User: The target is general stress protein 26 from Rhodocyclus tenuis: MSYEEHLDEVTTLITEIYDVADDAAIRMVMRAQDEEFFSGHDDDPSICTLERAHEDARLVFRKYGK

The starting minibinder, 90 residues long, is: GESLLEILDEEELEKLLKKEDRQFAIIIYLRFKRFFKEFEENEGNPEEIIKVFKKFQKFKRDLKEGYPELRSYAKKIYDKIKEKYRDILQ

Predicted complex (target, then binder):
Amino acid sequence: MSYEEHLDEVTTLITEIYDVADDAAIRMVMRAQDEEFFSGHDDDPSICTLERAHEDARLVFRKYGK
Amino acid sequence: GESLLEILDEEELEKLLKKEDRQFAIIIYLRFKRFFKEFEENEGNPEEIIKVFKKFQKFKRDLKEGYPELRSYAKKIYDKIKEKYRDILQ
């Protein structure tokens, strides 16, 4: 999937798995992007997979979900 | 019937959010598009349309609180959804 589709999937997974409001999940993902969490994904879209999105959701929620 | 996807306009969202990151505008667009696909996938199933609409109402409320600049856009889309499914959503 594309880079942006990956960010959207991560956002969706955060809302579904961790019962997070949509605006909070979007802010977490945007914060993660601002801190270069997704820079590798932007450089190489081939790592934008559904399996990776699950791991990304877990890490983003853990790091930015406060 | 008229496709909900035809009322989405990524360029319109980018203009509304021009102070924001381009990826943010695309994420907002994709989240609306996800709801529209869910509505279309469940056409003909009133119980599922009601469930999708309740999820969309929550999304609209959360978006309004987090991003007031999207209020008019989200309201426009909400009104079109209510009109399209008015026989179910009364």
């Amino acid at each position: 999937m594309s880079y942006e589709e990956h960010l959207d999937e991560v956002t969706t997974l955060i809302t579904e798995i961790y019962d997070v409001a949509d605006d909070a999940a979007i802010r977490m993902v945007m914060r993660a992007q601002d801190e270069e969490f997704f820079s590798g994904h932007d450089d190489d879209p081939s790592i934008c997979t559904l399996e990776r999105a699950h791991e990304d959701a877990r890490l983003v929620f853990r790091k930015y979900g406060k | 019937g008229e496709s909900l996807l035809e009322i989405l306009d990524e360029e319109e969202l980018e203009k509304l959010l021009k102070k924001e990151d381009r990826q943010f505008a695309i994420i907002i667009y994709l989240r609306f598009k996800r709801f529209f696909k869910e509505f279309e996938e469940n056409e003909g199933n009133p119980e599922e349309i009601i469930k999708v609409f309740k999820k969309f109402q929550k999304f609209k409320r959360d978006l309004k609180e987090g991003y007031p600049e999207l209020r008019s856009y989200a309201k426009k889309i909400y009104d079109k959804i209510k009109e399209k499914y008015r026989d179910i959503l009364q």

Where does it sit?

Expert: On a mostly helical surface, where the target's acidic Glu4, Glu5, Asp8, Glu9, Asp22 and Asp23 accompany nonpolar Leu7, Ile26 and Met30. The binder's second helix presents Phe24, Ile26, Ile27 and Leu30, along with Arg31 and Arg34, which form salt bridges. Its Phe59 and Asp62, in the third helix, and loop residue Tyr67 meet target residues Ala21 to Asp23. All structures and binding outcomes here are computed, not measured.

User: What does Phe24→Met + Ile27→Leu do in the binder?

Expert: Predicted binding is much stronger, and this mutant becomes the current lead. Position 24 keeps target Met30 but gives up target Ile26, while position 27 trades target Glu4 for that isoleucine. Binder Asp21 also loses its proximity to the like-charged target Asp34. Leucine may fit the nonpolar patch better, but neither substitution can be credited alone.

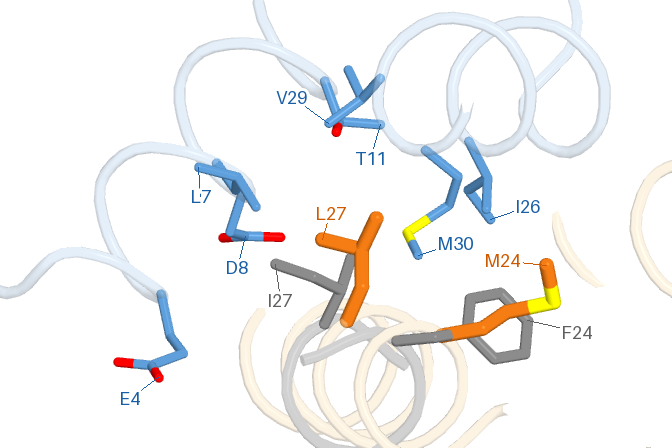
Phe24→Met + Ile27→Leu, with old side chains gray, new ones orange, and target residues, including Leu7, Ile26 and Met30, blue. Dashes in these pictures mark polar contacts in a single prediction; some don't hold up in repeat predictions, and the text doesn't count them.

User: And Leu27→Phe + Arg34→Ser?

Expert: Predicted binding is much weaker, with no reliable placement of the binder, so the lead stays. Serine cannot reproduce Arg34's salt bridges to target Asp8 and Glu9, and phenylalanine may crowd the space by target Leu7 and Ile26. Either could be responsible.

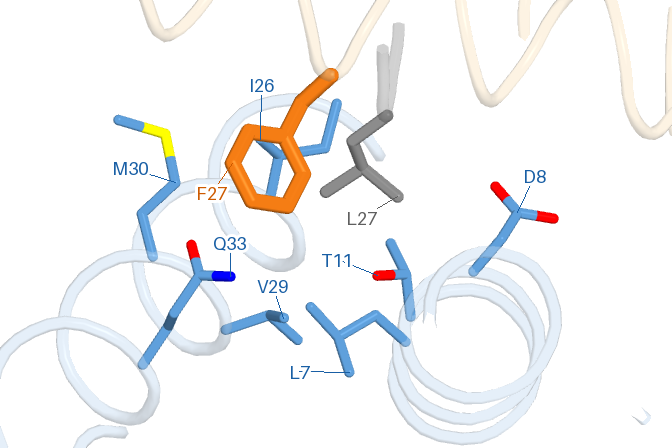
Leu27→Phe near target Leu7, Asp8, Ile26 and Val29.

User: What about Lys58→Trp + Asp62→Asn?

Expert: The pair makes predicted binding much weaker and is dropped. In the lead, Lys58 only grazes target Val20 to Asp22, whereas Asp62 hydrogen-bonds to the backbone of target Asp22. The mutant's pose is uncertain, so a disturbed hydrogen bond or excess tryptophan bulk is only a guess.

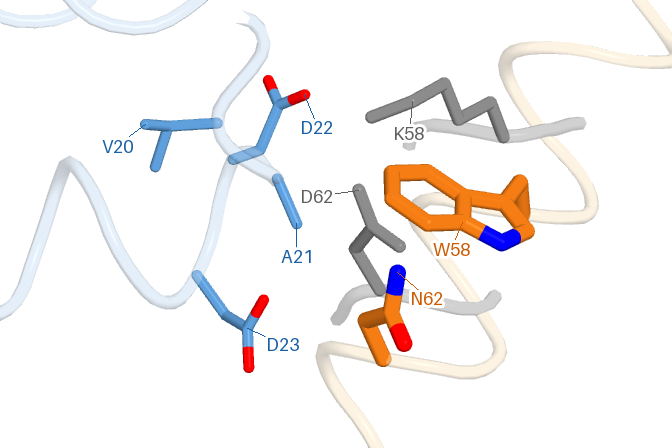
Lys58→Trp + Asp62→Asn beside target Val20, Ala21, Asp22 and Asp23.

User: How does Asp62→Lys + Tyr67→Lys fare?

Expert: Its predicted binding is much weaker, and no dependable complex emerges. Lysines look attractive near target Asp22 and Asp23, but they remove both Asp62's hydrogen-bond acceptor and the ring lying against target Asp23 and Ile26. Complementary charge apparently cannot compensate, and the lead stands.

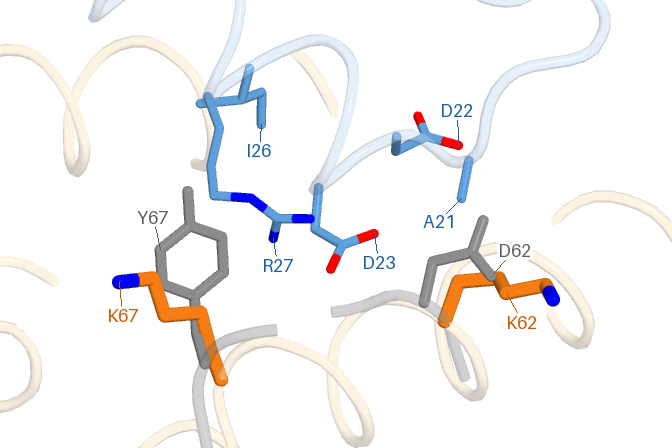
Asp62→Lys + Tyr67→Lys with target Asp22, Asp23, Ile26 and Arg27.

User: What happens with Glu65→Lys + Gly66→Glu?

Expert: Much weaker predicted binding rules it out. Both original residues, in the third helix, lightly brush target Asp23, and Gly66 also brushes target Arg27. Glycine may allow a close approach that glutamate blocks, but the mutant cannot be placed well enough to tell.

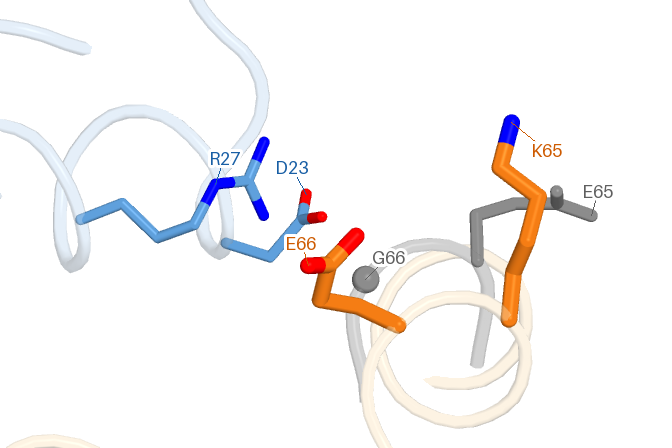
Glu65→Lys + Gly66→Glu near target Asp23 and Arg27.

User: And Met24→Glu?

Expert: Predicted binding is stronger, so Glu24 joins the current lead. Like methionine, it rests against target Met30, and binder Leu27 now also reaches target Val29. Glutamate's methylene groups may preserve the packing while its charge suits nearby target Arg27, though no salt bridge appears there.

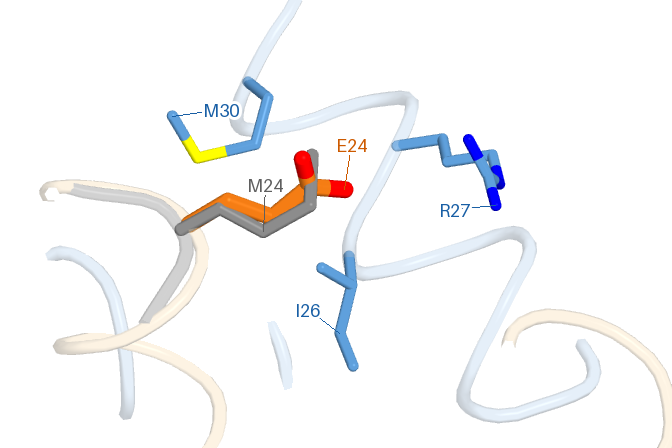
Met24→Glu beside target Ile26, Arg27 and Met30.

User: What does Ile28→Val do?

Expert: It weakens predicted binding, and Ile28 stays. Either residue only skims target Ile26, but neighbors shift. Despite some new packing elsewhere, binder Leu27 loses target Asp8 and Val29, and binder Arg31 loses its hydrogen bond to the target Asp8 backbone. Isoleucine's extra carbon may help position the second helix.

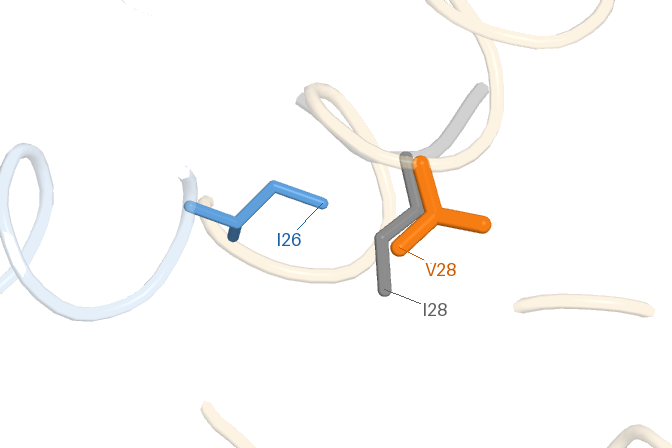
Ile28→Val with target Ile26.

User: How about Tyr67→Ala?

Expert: Predicted binding is weaker, so tyrosine is retained. Its ring lies against target Asp23, Ile26 and Arg27, whereas alanine makes no lasting contact and the binder sits differently. The large loop residue probably helps set the orientation.

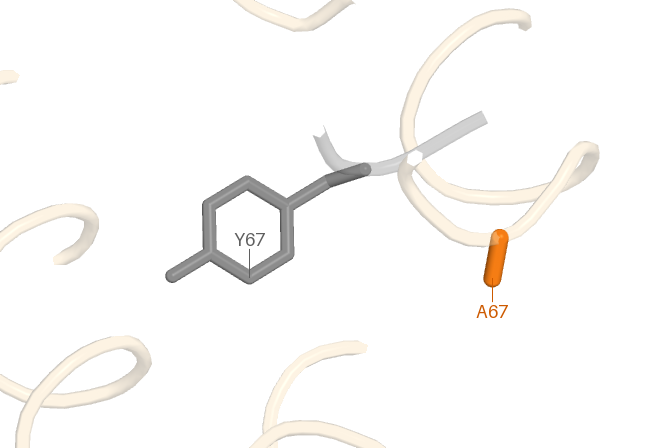
Tyr67→Ala, with the old binder overlaid on the mutant's pose and no target residue near enough to draw.

User: And Ile26→Ala + Arg31→Glu in the binder?

Expert: Predicted binding becomes much weaker, without a trustworthy pose, and neither is kept. Arg31 forms salt bridges with target Asp8 and Asp22 and a hydrogen bond with target Thr12, so glutamate would probably be repelled there. Alanine also shortens the side chain against target Glu4, and the effects cannot be separated.

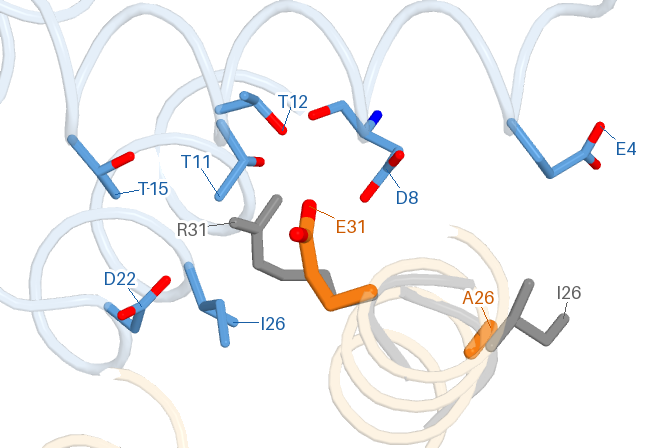
Ile26→Ala + Arg31→Glu, overlaid on the lead's pose, near target Glu4, Asp8, Thr12 and Asp22.

User: What comes of Leu30→Phe?

Expert: Stronger predicted binding makes this the current lead. Leucine touches target Glu4 and Asp8; phenylalanine keeps both and adds target Glu5, while binder Arg31 gains packing against target Thr12. The broader ring plausibly covers more of the carbon portions of these acidic residues.

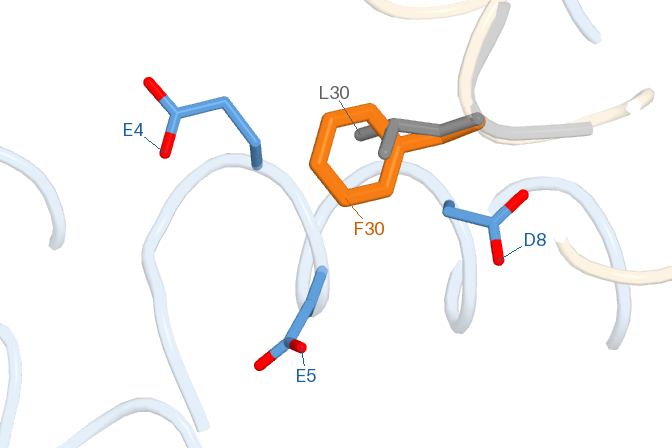
Leu30→Phe beside target Glu4, Glu5 and Asp8.

User: What about Lys58→Arg?

Expert: Predicted binding is about the same, so lysine stays. Arginine replaces a glancing contact with a salt bridge to target Asp19, and binder Asp21 pairs with target Arg27, while binder Arg31 loses its packing against target Thr12. Salt bridges at an interface's edge may gain little over contact with water.

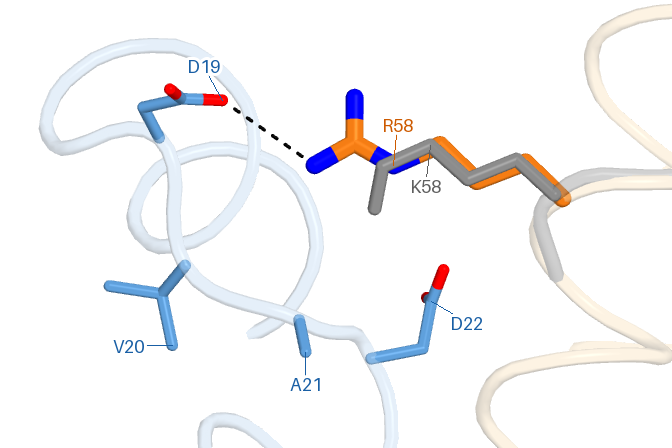
Lys58→Arg with target Asp19, Val20, Ala21 and Asp22.

User: And the binder's Ile26→Lys?

Expert: That leaves predicted binding essentially unchanged and is not adopted. Lysine lies against target Glu4 as isoleucine does, without forming a salt bridge. A stretch of hydrocarbon seems sufficient here.

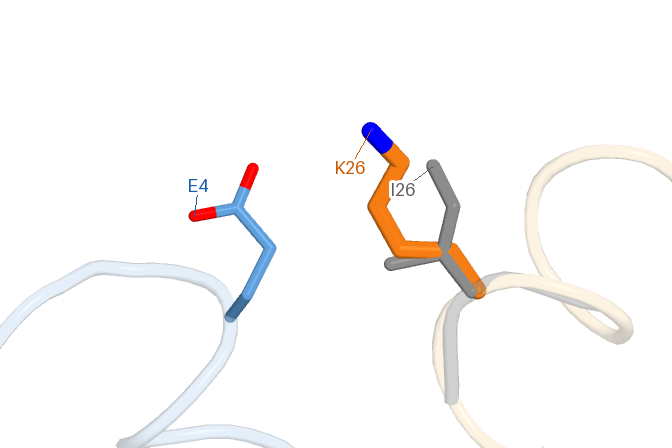
Ile26→Lys beside target Glu4.

User: How does Leu63→Phe fare?

Expert: Predicted binding is much weaker, so Leu63 remains. Leucine hardly reaches target Ile26, and phenylalanine has no consistent target contact. Nearby, binder Asp62 loses target Ala21 and its hydrogen bond to the target Asp22 backbone, while binder Phe30 loses target Glu5. Some packing is gained elsewhere, but the ring may distort how the binder's helices sit together.

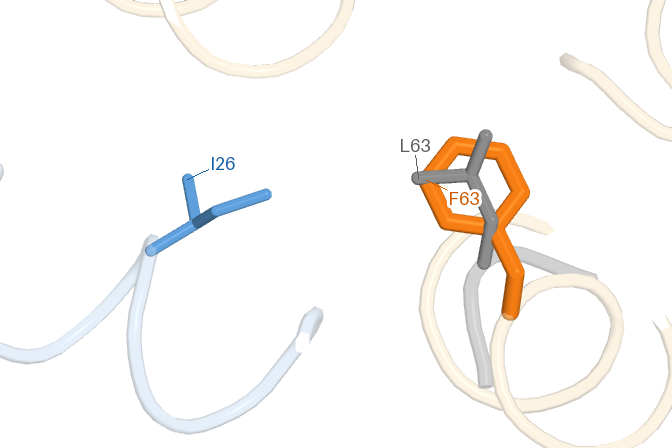
Leu63→Phe with target Ile26.

User: What does Asp62→Glu do?

Expert: It makes predicted binding much weaker, leaves the pose unresolved, and is discarded. Aspartate fits against target Ala21 and Asp22 and bonds to the latter's backbone despite the surrounding negative charge. Glutamate has the same charge but an extra methylene, suggesting that exact reach matters.

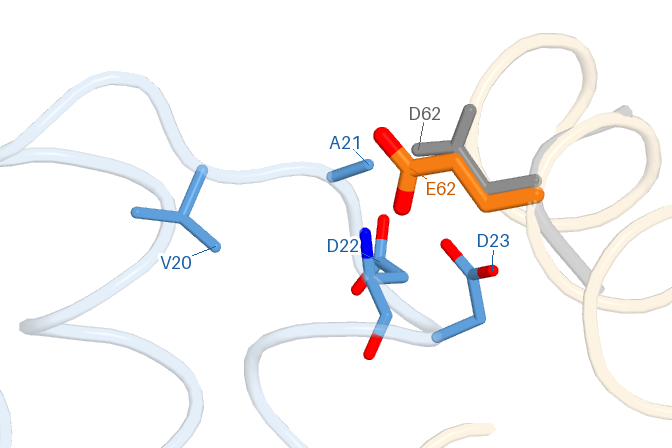
Asp62→Glu, overlaid on the lead's pose, near target Ala21, Asp22 and Asp23.

User: And Lys51→Glu + Lys58→Arg?

Expert: Predicted binding is much weaker, and the lead holds. Arg58 again pairs with target Asp19, but hydrogen bonds vanish between binder Arg31 and the target Asp8 backbone, and between binder Gly66 and target Asp23. Since Lys58→Arg alone is neutral, Lys51→Glu is implicated, at least in this combination. Neither residue at position 51 steadily touches the target, so direct contacts don't explain it.

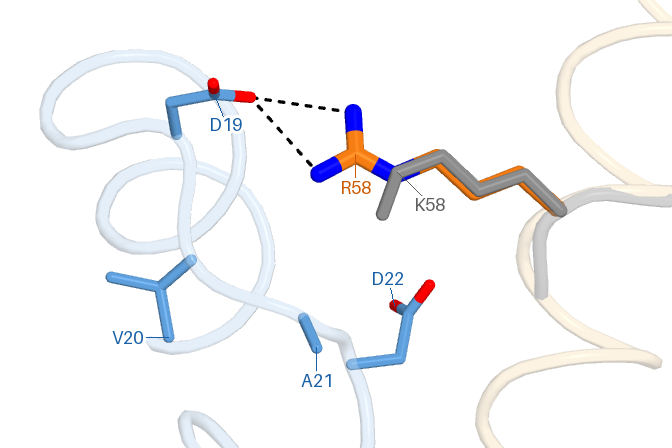
Lys58→Arg near target Asp19, Val20, Ala21 and Asp22.

User: What about Arg31→Trp + Arg34→Lys?

Expert: This mutant has much weaker predicted binding and no credible placement, so it is set aside. Together the arginines engage target Asp8, Glu9, Thr12 and Asp22. Tryptophan is bulky and uncharged, and lysine lacks arginine's broad hydrogen-bonding tip, so either might break that network.

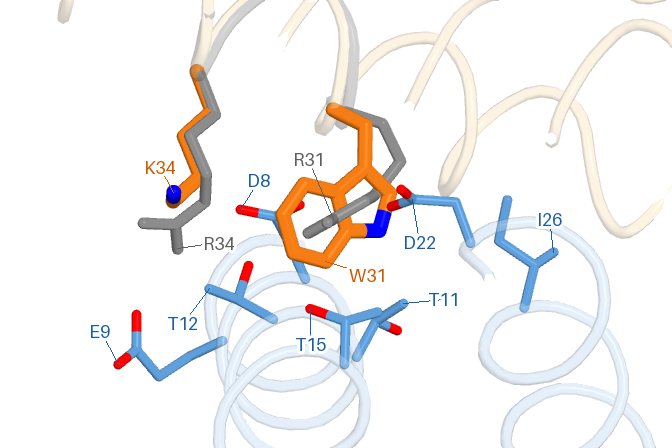
Arg31→Trp + Arg34→Lys, overlaid on the lead's pose, with target Asp8, Glu9, Thr12 and Asp22.

User: Which design comes out best overall?

Expert: The one carrying Phe24→Glu + Ile27→Leu + Leu30→Phe, whose predicted binding is much stronger than the starting design's. Its sequence is: GESLLEILDEEELEKLLKKEDRQEAILIYFRFKRFFKEFEENEGNPEEIIKVFKKFQKFKRDLKEGYPELRSYAKKIYDKIKEKYRDILQ

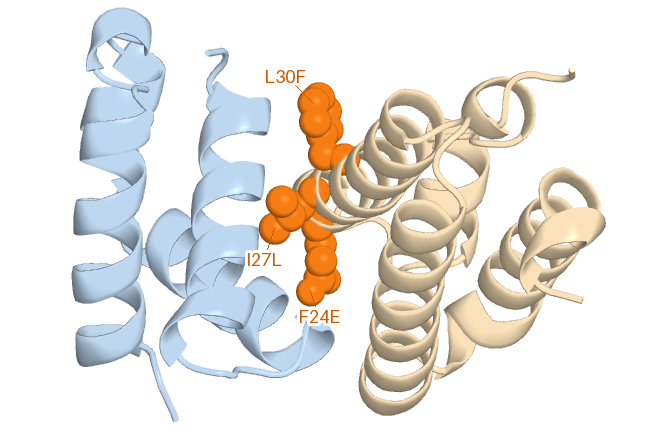
The final complex, with the target pale blue, the binder pale orange and the changed side chains as orange spheres.

User: So what does this target want from a binder?

Expert: The predictions favor arginines at binder positions 31 and 34, facing the target's Asp8, Glu9, Thr12 and Asp22, although the evidence comes from paired substitutions. Around them, they favor leucine at 27 on the nonpolar patch, an aromatic ring at 30 across target Glu4, Glu5 and Asp8, and glutamate over methionine at 24. Binder position 26 accepts isoleucine or lysine.

Near target Ala21 to Arg27, they favor the binder's short Asp62 for its hydrogen bond to the target backbone, Tyr67 for packing, and probably Gly66 for close backbone contact. Binder Ile28 and Leu63 are best preserved, though they scarcely touch the target. The changes to avoid are lengthening position 62, enlarging 63, trimming 28 or 67, and probably making 51 acidic or giving up fitted contacts merely to add positive charge.